# Side-chain replacements in a minibinder against an archaeal PadR domain

Target, a PadR N-terminal domain-containing transcription regulator from a Thermoprotei archaeon: MCYSDKYCRGPHLIKDIPVRGLMRIAILSIIKQKPVYGSEIHQIVRNKIGLDVPKSIIYILLRRMERNGFIISNWDVSGSGPAKRVYRITDMGLEYLNDSIDRLRKVVPIISNIIDIFEKGDRNE

Starting binder, 67 residues: GIVEEHREYFKDKKLSEEEFYYELGIFLDDYVFRQLGGSDDEEALNRLQNELADIFEELADEYLRNQ

A model of the two together, with the target as the first chain:
């Protein structure tokens, strides 16, 4: 985190986009593909999505999604190492994810158009 | 406060890193919910979590280091 909120915050629209909502969609999208461990979710969010968030935030979101019925989890003890917690998406979670993706599909082109208008102004200054 | 509650919750538990973070998610979700008086206001919950994130990470590092 920066030491001054005024200068460390990016454009107002970026700061107002609910990162937690995007993280929930990202996590559910990862879990939809296959059952995964919590540590794998954190690594994929960081490396593929580009969100460098603390592990504690990932696991609190996983807990809230499980409490809300979007995912379920169980201990996997089949390996030779310590047990790992495996997360699976529910039918309710998949329905929520599909609705959320439909909304994102509508928003992405709007965001792109706004950026295009700004950048065209910069080039034609 | 959160330091005393975290220490008491994890006292005498020997947890793997995966077990610790699973339990940490439960502990933190409950803690934040109680601090807001049982509110379902998700934005207030998210703001409080963001304010406490550094403390959460410091306590996690301390626990894992001292196991």
């Amino acid at each position: 985190m920066c030491y001054s909120d005024k200068y460390c915050r990016g454009p107002h629209l970026i700061k107002d986009i609910p990162v937690r909502g995007l993280m929930r969609i990202a996590i559910l999208s990862i879990i939809k593909q296959k059952p995964v461990y919590g540590s794998e979710i954190h690594q994929i969010v960081r490396n593929k999505i580009g969100l460098d968030v603390p592990k504690s935030i990932i696991y609190i979101l996983l807990r809230r999604m499980e409490r809300n019925g979007f995912i379920i989890s169980n201990w996997d003890v089949s390996g030779s190492g310590p047990a790992k917690r495996v997360y699976r998406i529910t039918d309710m979670g998949l329905e929520y994810l599909n609705d959320s993706i439909d909304r994102l599909r509508k928003v992405v082109p709007i965001i792109s158009n706004i950026i295009d208008i700004f950048e065209k102004g910069d080039r034609n200054e | 406060g959160i330091v005393e509650e975290h220490r008491e919750y994890f006292k005498d538990k020997k947890l793997s890193e995966e077990e610790f973070y699973y339990e940490l998610g439960i502990f933190l979700d409950d803690y934040v919910f109680r601090q807001l008086g049982g509110s379902d206001d998700e934005e207030a919950l998210n703001r409080l979590q963001n304010e406490l994130a550094d403390i959460f990470e410091e306590l996690a590092d301390e626990y894992l280091r001292n196991q």

The target site combined basic residues (Arg20, Arg24, Lys55, Arg63, Arg64, Arg67) with nonpolar and aromatic ones (Ile57, Tyr59, Ile60, Trp75), and the binder faced it with helices 2 and 3. All structures and binding effects here were computed, not measured. Each variant was compared with the parent sequence, meaning the best design up to that point.

## Glu18 to Met, Glu57 to Asp

These replacements sharply decreased predicted affinity. Binder Glu18 had hydrogen-bonded to target Tyr59, and binder Glu57 to target Ser56. The binder adopted a different pose, with Met18 against target Val19 and Leu51, and Asp57 paired with target Arg20 and Arg64. Losing the original polar anchors probably unseated it.

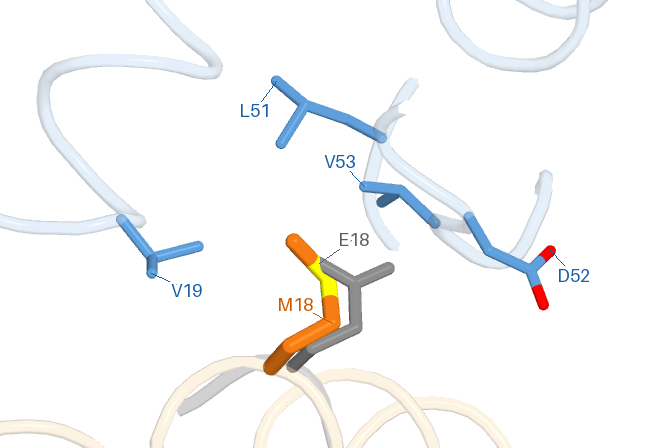
Glu18 to Met near target Val19 and Leu51, with the old binder overlaid on the new pose (old side chain gray, new orange, target blue). Throughout, dashed lines are the polar contacts of just the one model drawn; the text follows the consensus of the predictions, so the two can differ.

## Ile26 to Val, Gln49 to Asp

With this pair, the binder was predicted to bind better. Binder Val26 still rested on target Arg63. In helix 3, Asp49 traded glutamine's hydrogen bond to target Arg20 for salt bridges with Arg20 and Arg64. A carboxylate between arginines was the likely benefit, though it was not tested alone. Both replacements were carried forward.

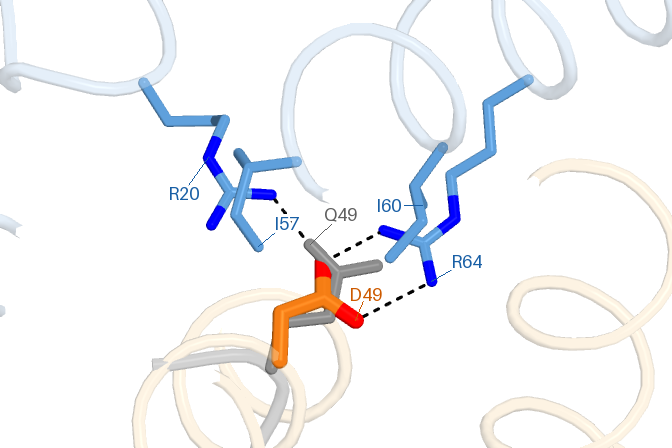
Gln49 to Asp with target Arg20, Ile60 and Arg64.

## Glu51 to Asp, Glu57 to Leu

Modelled recognition of the target deteriorated greatly. Binder Glu51 had only grazed target Tyr3, so position 57 was the stronger suspect. Leucine kept the packing on target Pro54 but could not reproduce glutamate's hydrogen bonds to target Ser56, including its backbone.

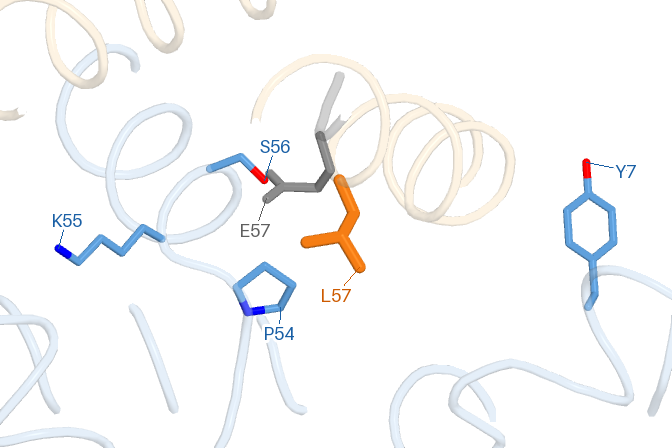
Glu57 to Leu beside target Pro54 and Ser56.

## Glu42 to Lys, Glu57 to Leu

This combination greatly weakened the predicted interaction. Binder Leu57 again lacked the bonds to target Ser56. At binder position 42, reversing the charge removed the salt bridge with target Arg24 and left no stable contact. Both losses could have contributed.

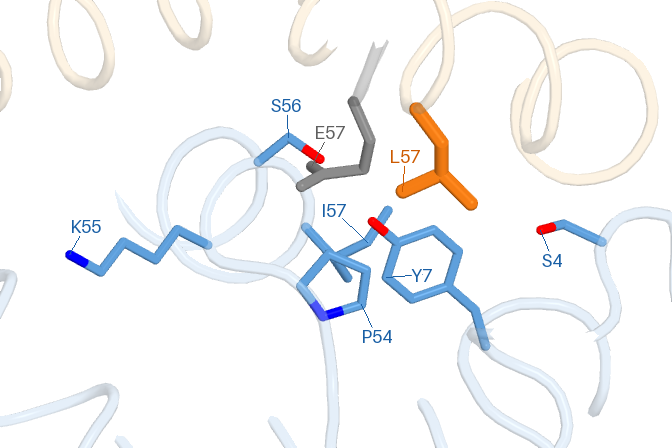
Glu57 to Leu with target Pro54, Ser56 and Ile57.

## Leu24 to Asp, Asp54 to Tyr

Modelling suggested essentially unchanged binding, and the parent sequence stayed. Binder Asp24 only brushed target Ser56, where leucine had packed. Binder Tyr54 found no lasting partner, but aspartate had scarcely reached target Ser4. Both positions seemed peripheral.

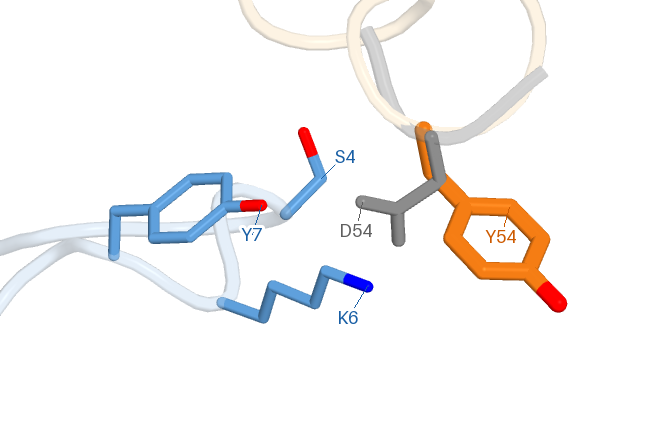
Asp54 to Tyr near target Ser4, Lys6 and Tyr7.

## Glu17 to Met, Asn46 to Phe

This variant was predicted to be strongly affinity-lowering. Binder Met17 lost the salt bridge to target Lys55, and Phe46 packed on target Arg20 and Ile57 without asparagine's hydrogen bond to Arg20. The pose shifted, separating binder Asp49 from target Arg64. New contacts elsewhere apparently did not compensate.

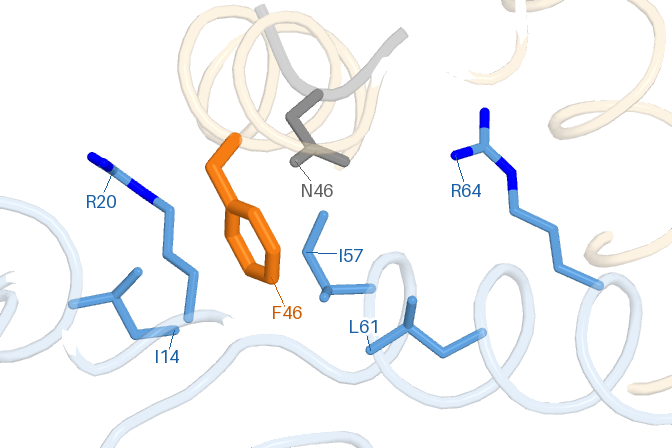
Asn46 to Phe among target Arg20, Ile57 and Arg64.

## Tyr22 to Asp, Val26 to Asp

These changes in helix 2 decreased predicted affinity severely, with no reliable pose to inspect. Binder Tyr22 had lain against target Trp75 and Arg85, hydrogen-bonding to the latter, while Val26 packed on target Arg63. Aspartate offers little packing surface, so charge alone was probably a poor substitute.

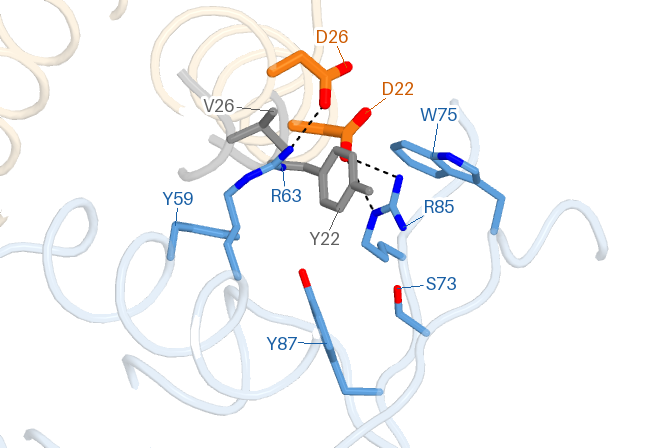
Tyr22 to Asp and Val26 to Asp with target Arg63, Trp75 and Arg85.

## Asp54 to Phe, Glu57 to Val

With these replacements, the binder was expected to bind worse. Binder Phe54 merely skimmed target Tyr3. Val57, like leucine earlier, retained contact with target Pro54 but gave up the bonds to Ser56, again suggesting that nonpolar packing was insufficient there.

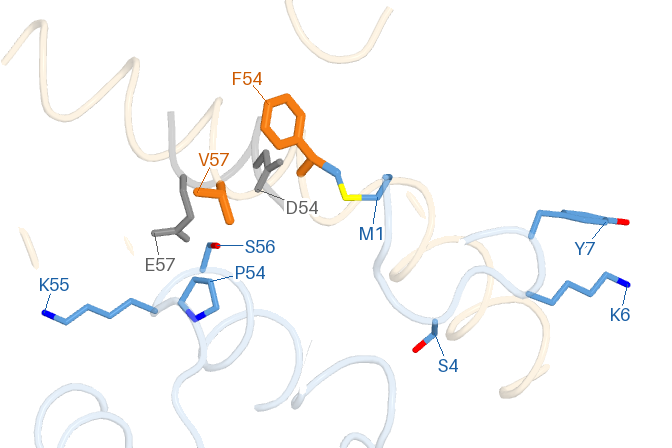
Glu57 to Val and Asp54 to Phe near target Tyr7, Pro54 and Ser56.

## Asp29 to Ile, Asp54 to Tyr

Predicted recognition deteriorated sharply, and the binder's placement became uncertain. Binder Asp29 had formed salt bridges with target Arg64 and Arg67, which isoleucine cannot do. Since Tyr54 had been tolerated in another pairing, losing the acid at 29 was the likelier cause.

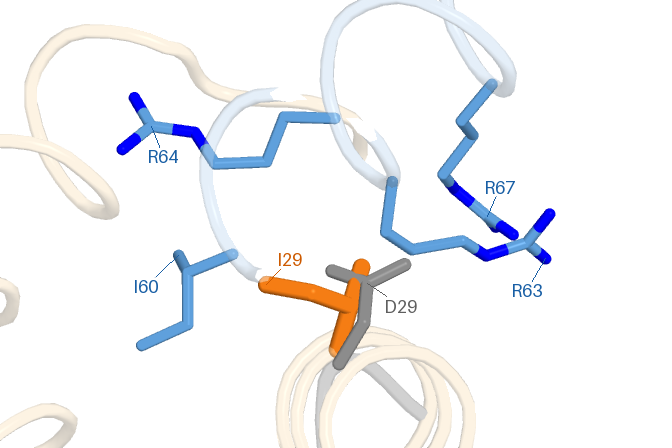
Asp29 to Ile beside target Arg63, Arg64 and Arg67.

## Glu42 to Tyr, Asp54 to Val

This pair weakened the computed interaction. Neither new side chain held a contact with the target. Binder Asp54 had contributed little in this parent sequence, so the missing salt bridge from binder Glu42 to target Arg24 was the more plausible explanation.

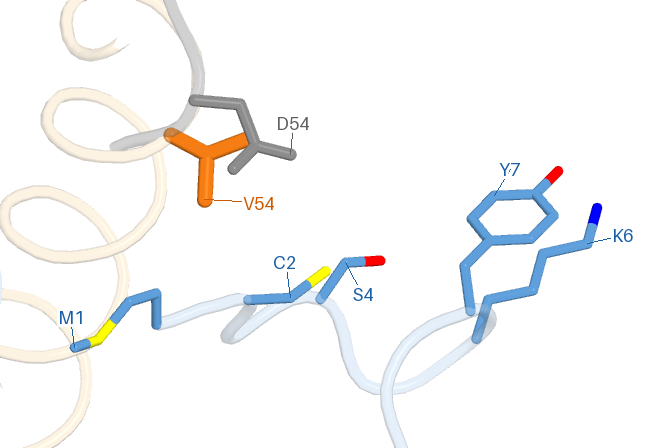
Asp54 to Val near target Ser4, Lys6 and Tyr7.

## Leu45 to Ala, Phe56 to Tyr

The calculations suggested better binding, and both replacements joined the parent sequence. Binder position 45 remained at the fringe of target Arg64. The ring at binder position 56 went from packing on target Ile57 and Ile60 to packing on target Ser56 and Ile57. These small differences did not clearly explain the gain.

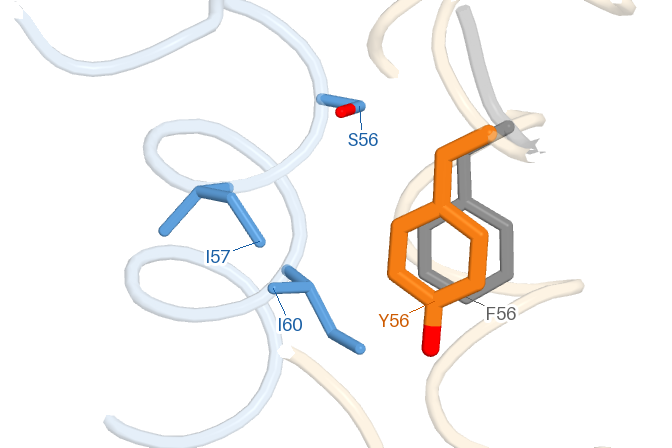
Phe56 to Tyr against target Ser56, Ile57 and Ile60.

## Glu18 to Asp, Val26 to Ile

This variant came out as affinity-preserving in the predictions and was not adopted. The shorter binder Asp18 exchanged a hydrogen bond to target Tyr59 for one to the Arg85 backbone, possibly an even trade. Binder Ile26 packed on target Arg63 as valine had.

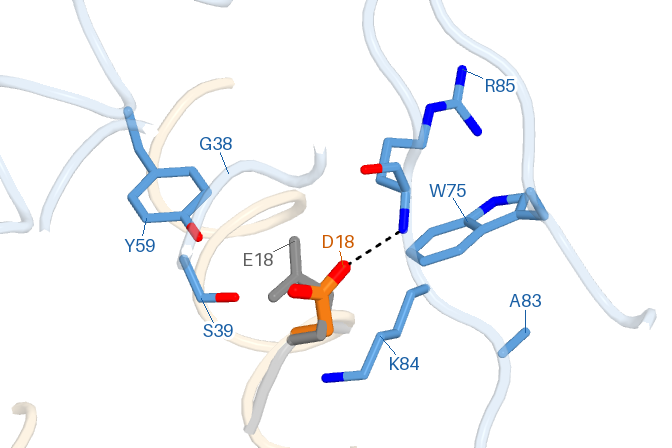
Glu18 to Asp with target Tyr59, Lys84 and Arg85.

## Leu24 to Gln, Asp29 to Glu

These changes did not appreciably alter predicted affinity, so the parent sequence remained. Binder Gln24 replaced packing on target Ser56 with a hydrogen bond. Binder Glu29 kept the salt bridge to target Arg67 but not Arg64, suggesting that either acid could serve.

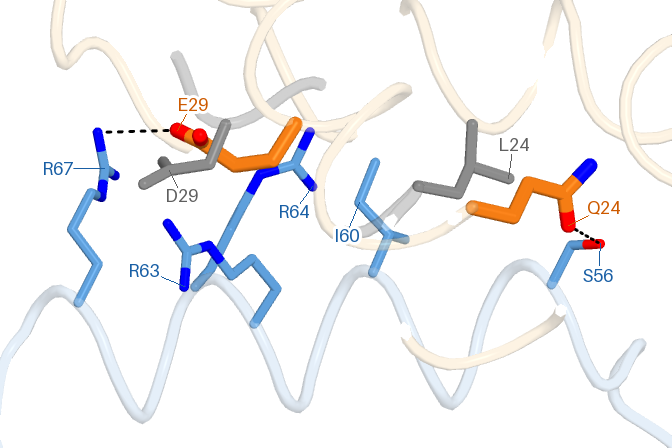
Asp29 to Glu and Leu24 to Gln with target Ser56, Arg64 and Arg67.

## Val32 to Ile, Tyr56 to Glu

With this pair, the binder was predicted to bind far worse. Binder position 32 stayed marginal to target Arg64. Binder Glu56 lost the ring's packing on target Ser56 and Ile57, and neighbouring binder Glu57 lost its hydrogen bonds to Ser56. The ring may have helped seat this part of helix 3.

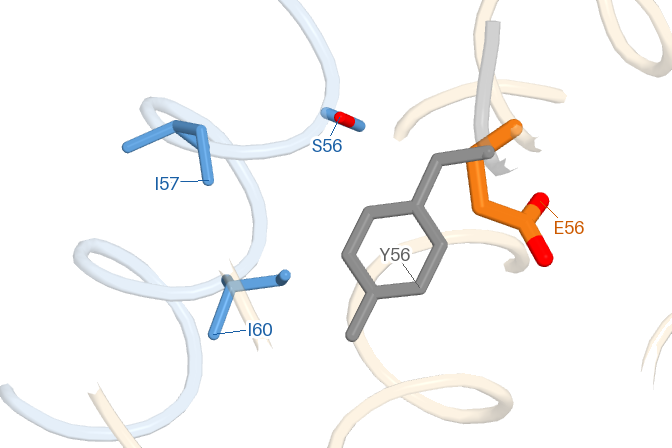
Tyr56 to Glu near target Ser56, Ile57 and Ile60.

## Leu28 to Phe, Asn46 to Asp

Modelled recognition continued almost unaltered, and neither replacement was kept. Binder Phe28 covered target Ile60, as leucine had. Binder Asp46 swapped a hydrogen bond to target Arg20 for a salt bridge with Arg24, so an extra ion pair did not guarantee a net gain.

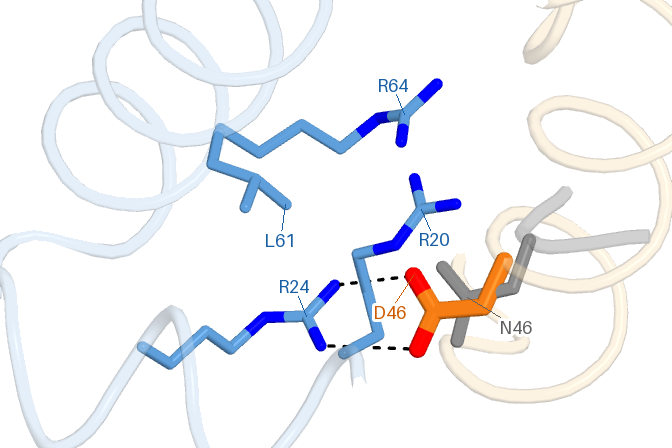
Asn46 to Asp with target Arg20, Arg24 and Arg64.

## Asp49 to Lys, Asp54 to Asn

These replacements greatly weakened the predicted interaction. Binder Lys49 forfeited the salt bridges to target Arg20 and Arg64 and, in a shifted pose, sat near the like-charged Arg67. That reversal probably dominated, although binder Asn54 also lost a salt bridge that aspartate made with target Arg9 in this parent sequence.

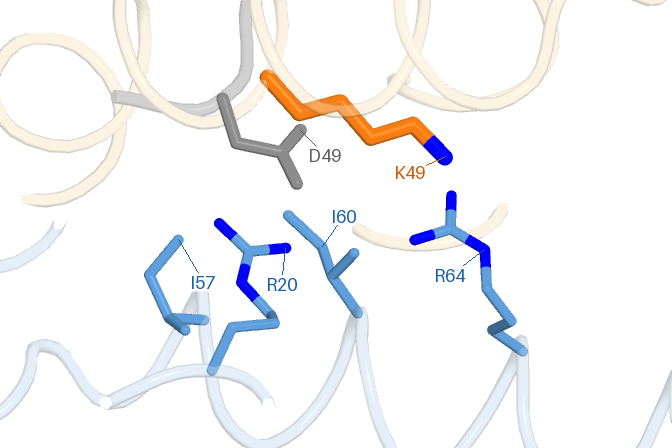
Asp49 to Lys near target Arg20, Ile60 and Arg64.

## Glu19 to Tyr, Asp29 to Tyr

Modelling pointed to poorer binding. Binder Tyr19 kept contact with target Trp75 and added Ala83. Binder Tyr29 lay against target Arg63, Arg64 and Arg67 but made no salt bridges, suggesting that an aromatic ring could not stand in for the charge.

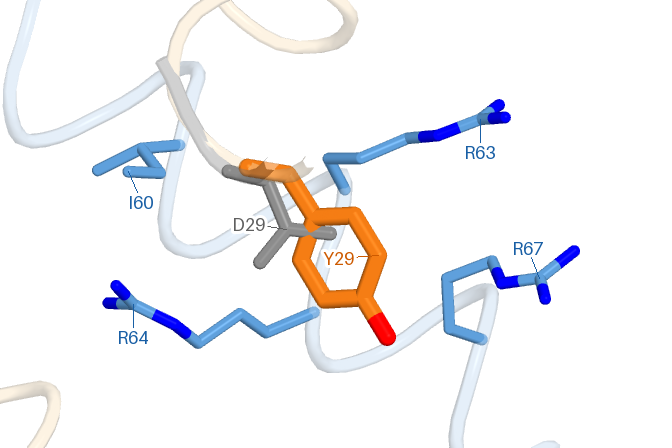
Asp29 to Tyr among target Arg63, Arg64 and Arg67.

## Glu18 to Asp, Leu24 to Tyr

This variant was predicted to be roughly affinity-preserving and did not displace the parent sequence. Binder Asp18 again bonded to the backbone of target Arg85 instead of Tyr59. Binder Tyr24 packed on target Ser56 as leucine had, consistent with a permissive position.

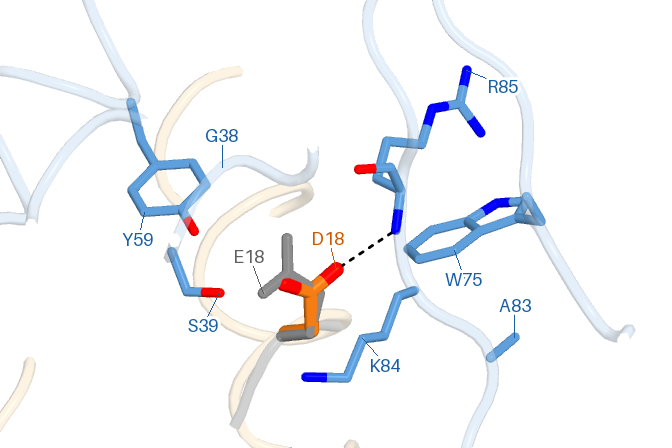
Glu18 to Asp beside target Tyr59, Lys84 and Arg85.

## What this target wants from a binder

The best design carried Ile26 to Val, Leu45 to Ala, Gln49 to Asp and Phe56 to Tyr. It was predicted to bind far better than the starting binder, with a confidently modelled interface.

Final sequence: GIVEEHREYFKDKKLSEEEFYYELGVFLDDYVFRQLGGSDDEEAANRLDNELADIYEELADEYLRNQ

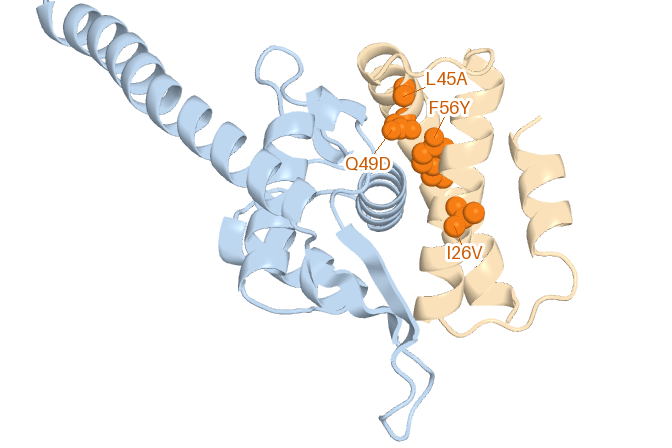
The final complex, with the target pale blue, the binder pale orange and the changed side chains as orange spheres.

Because replacements came in pairs, single-position preferences remained inferences. The predictions favored acids facing the target's basic residues: binder Asp49 at Arg20 and Arg64, Asp or Glu29 at Arg67, Glu42 at Arg24, and probably Glu17 at Lys55. They also favored binder Glu57 for bonding to target Ser56, an acid at binder position 18, and Asn or Asp at 46.

For packing, they favored binder Tyr22 on target Trp75 and Arg85, binder Tyr56 on target Ile57, Val or Ile26 on target Arg63, and Leu or Phe28 on target Ile60. Binder position 24 accepted varied chemistry.

The predictions argued against lysine facing the arginines, nonpolar or aromatic substitutes for the anchoring acids, and acids in place of the binder's tyrosines at 22 and 56.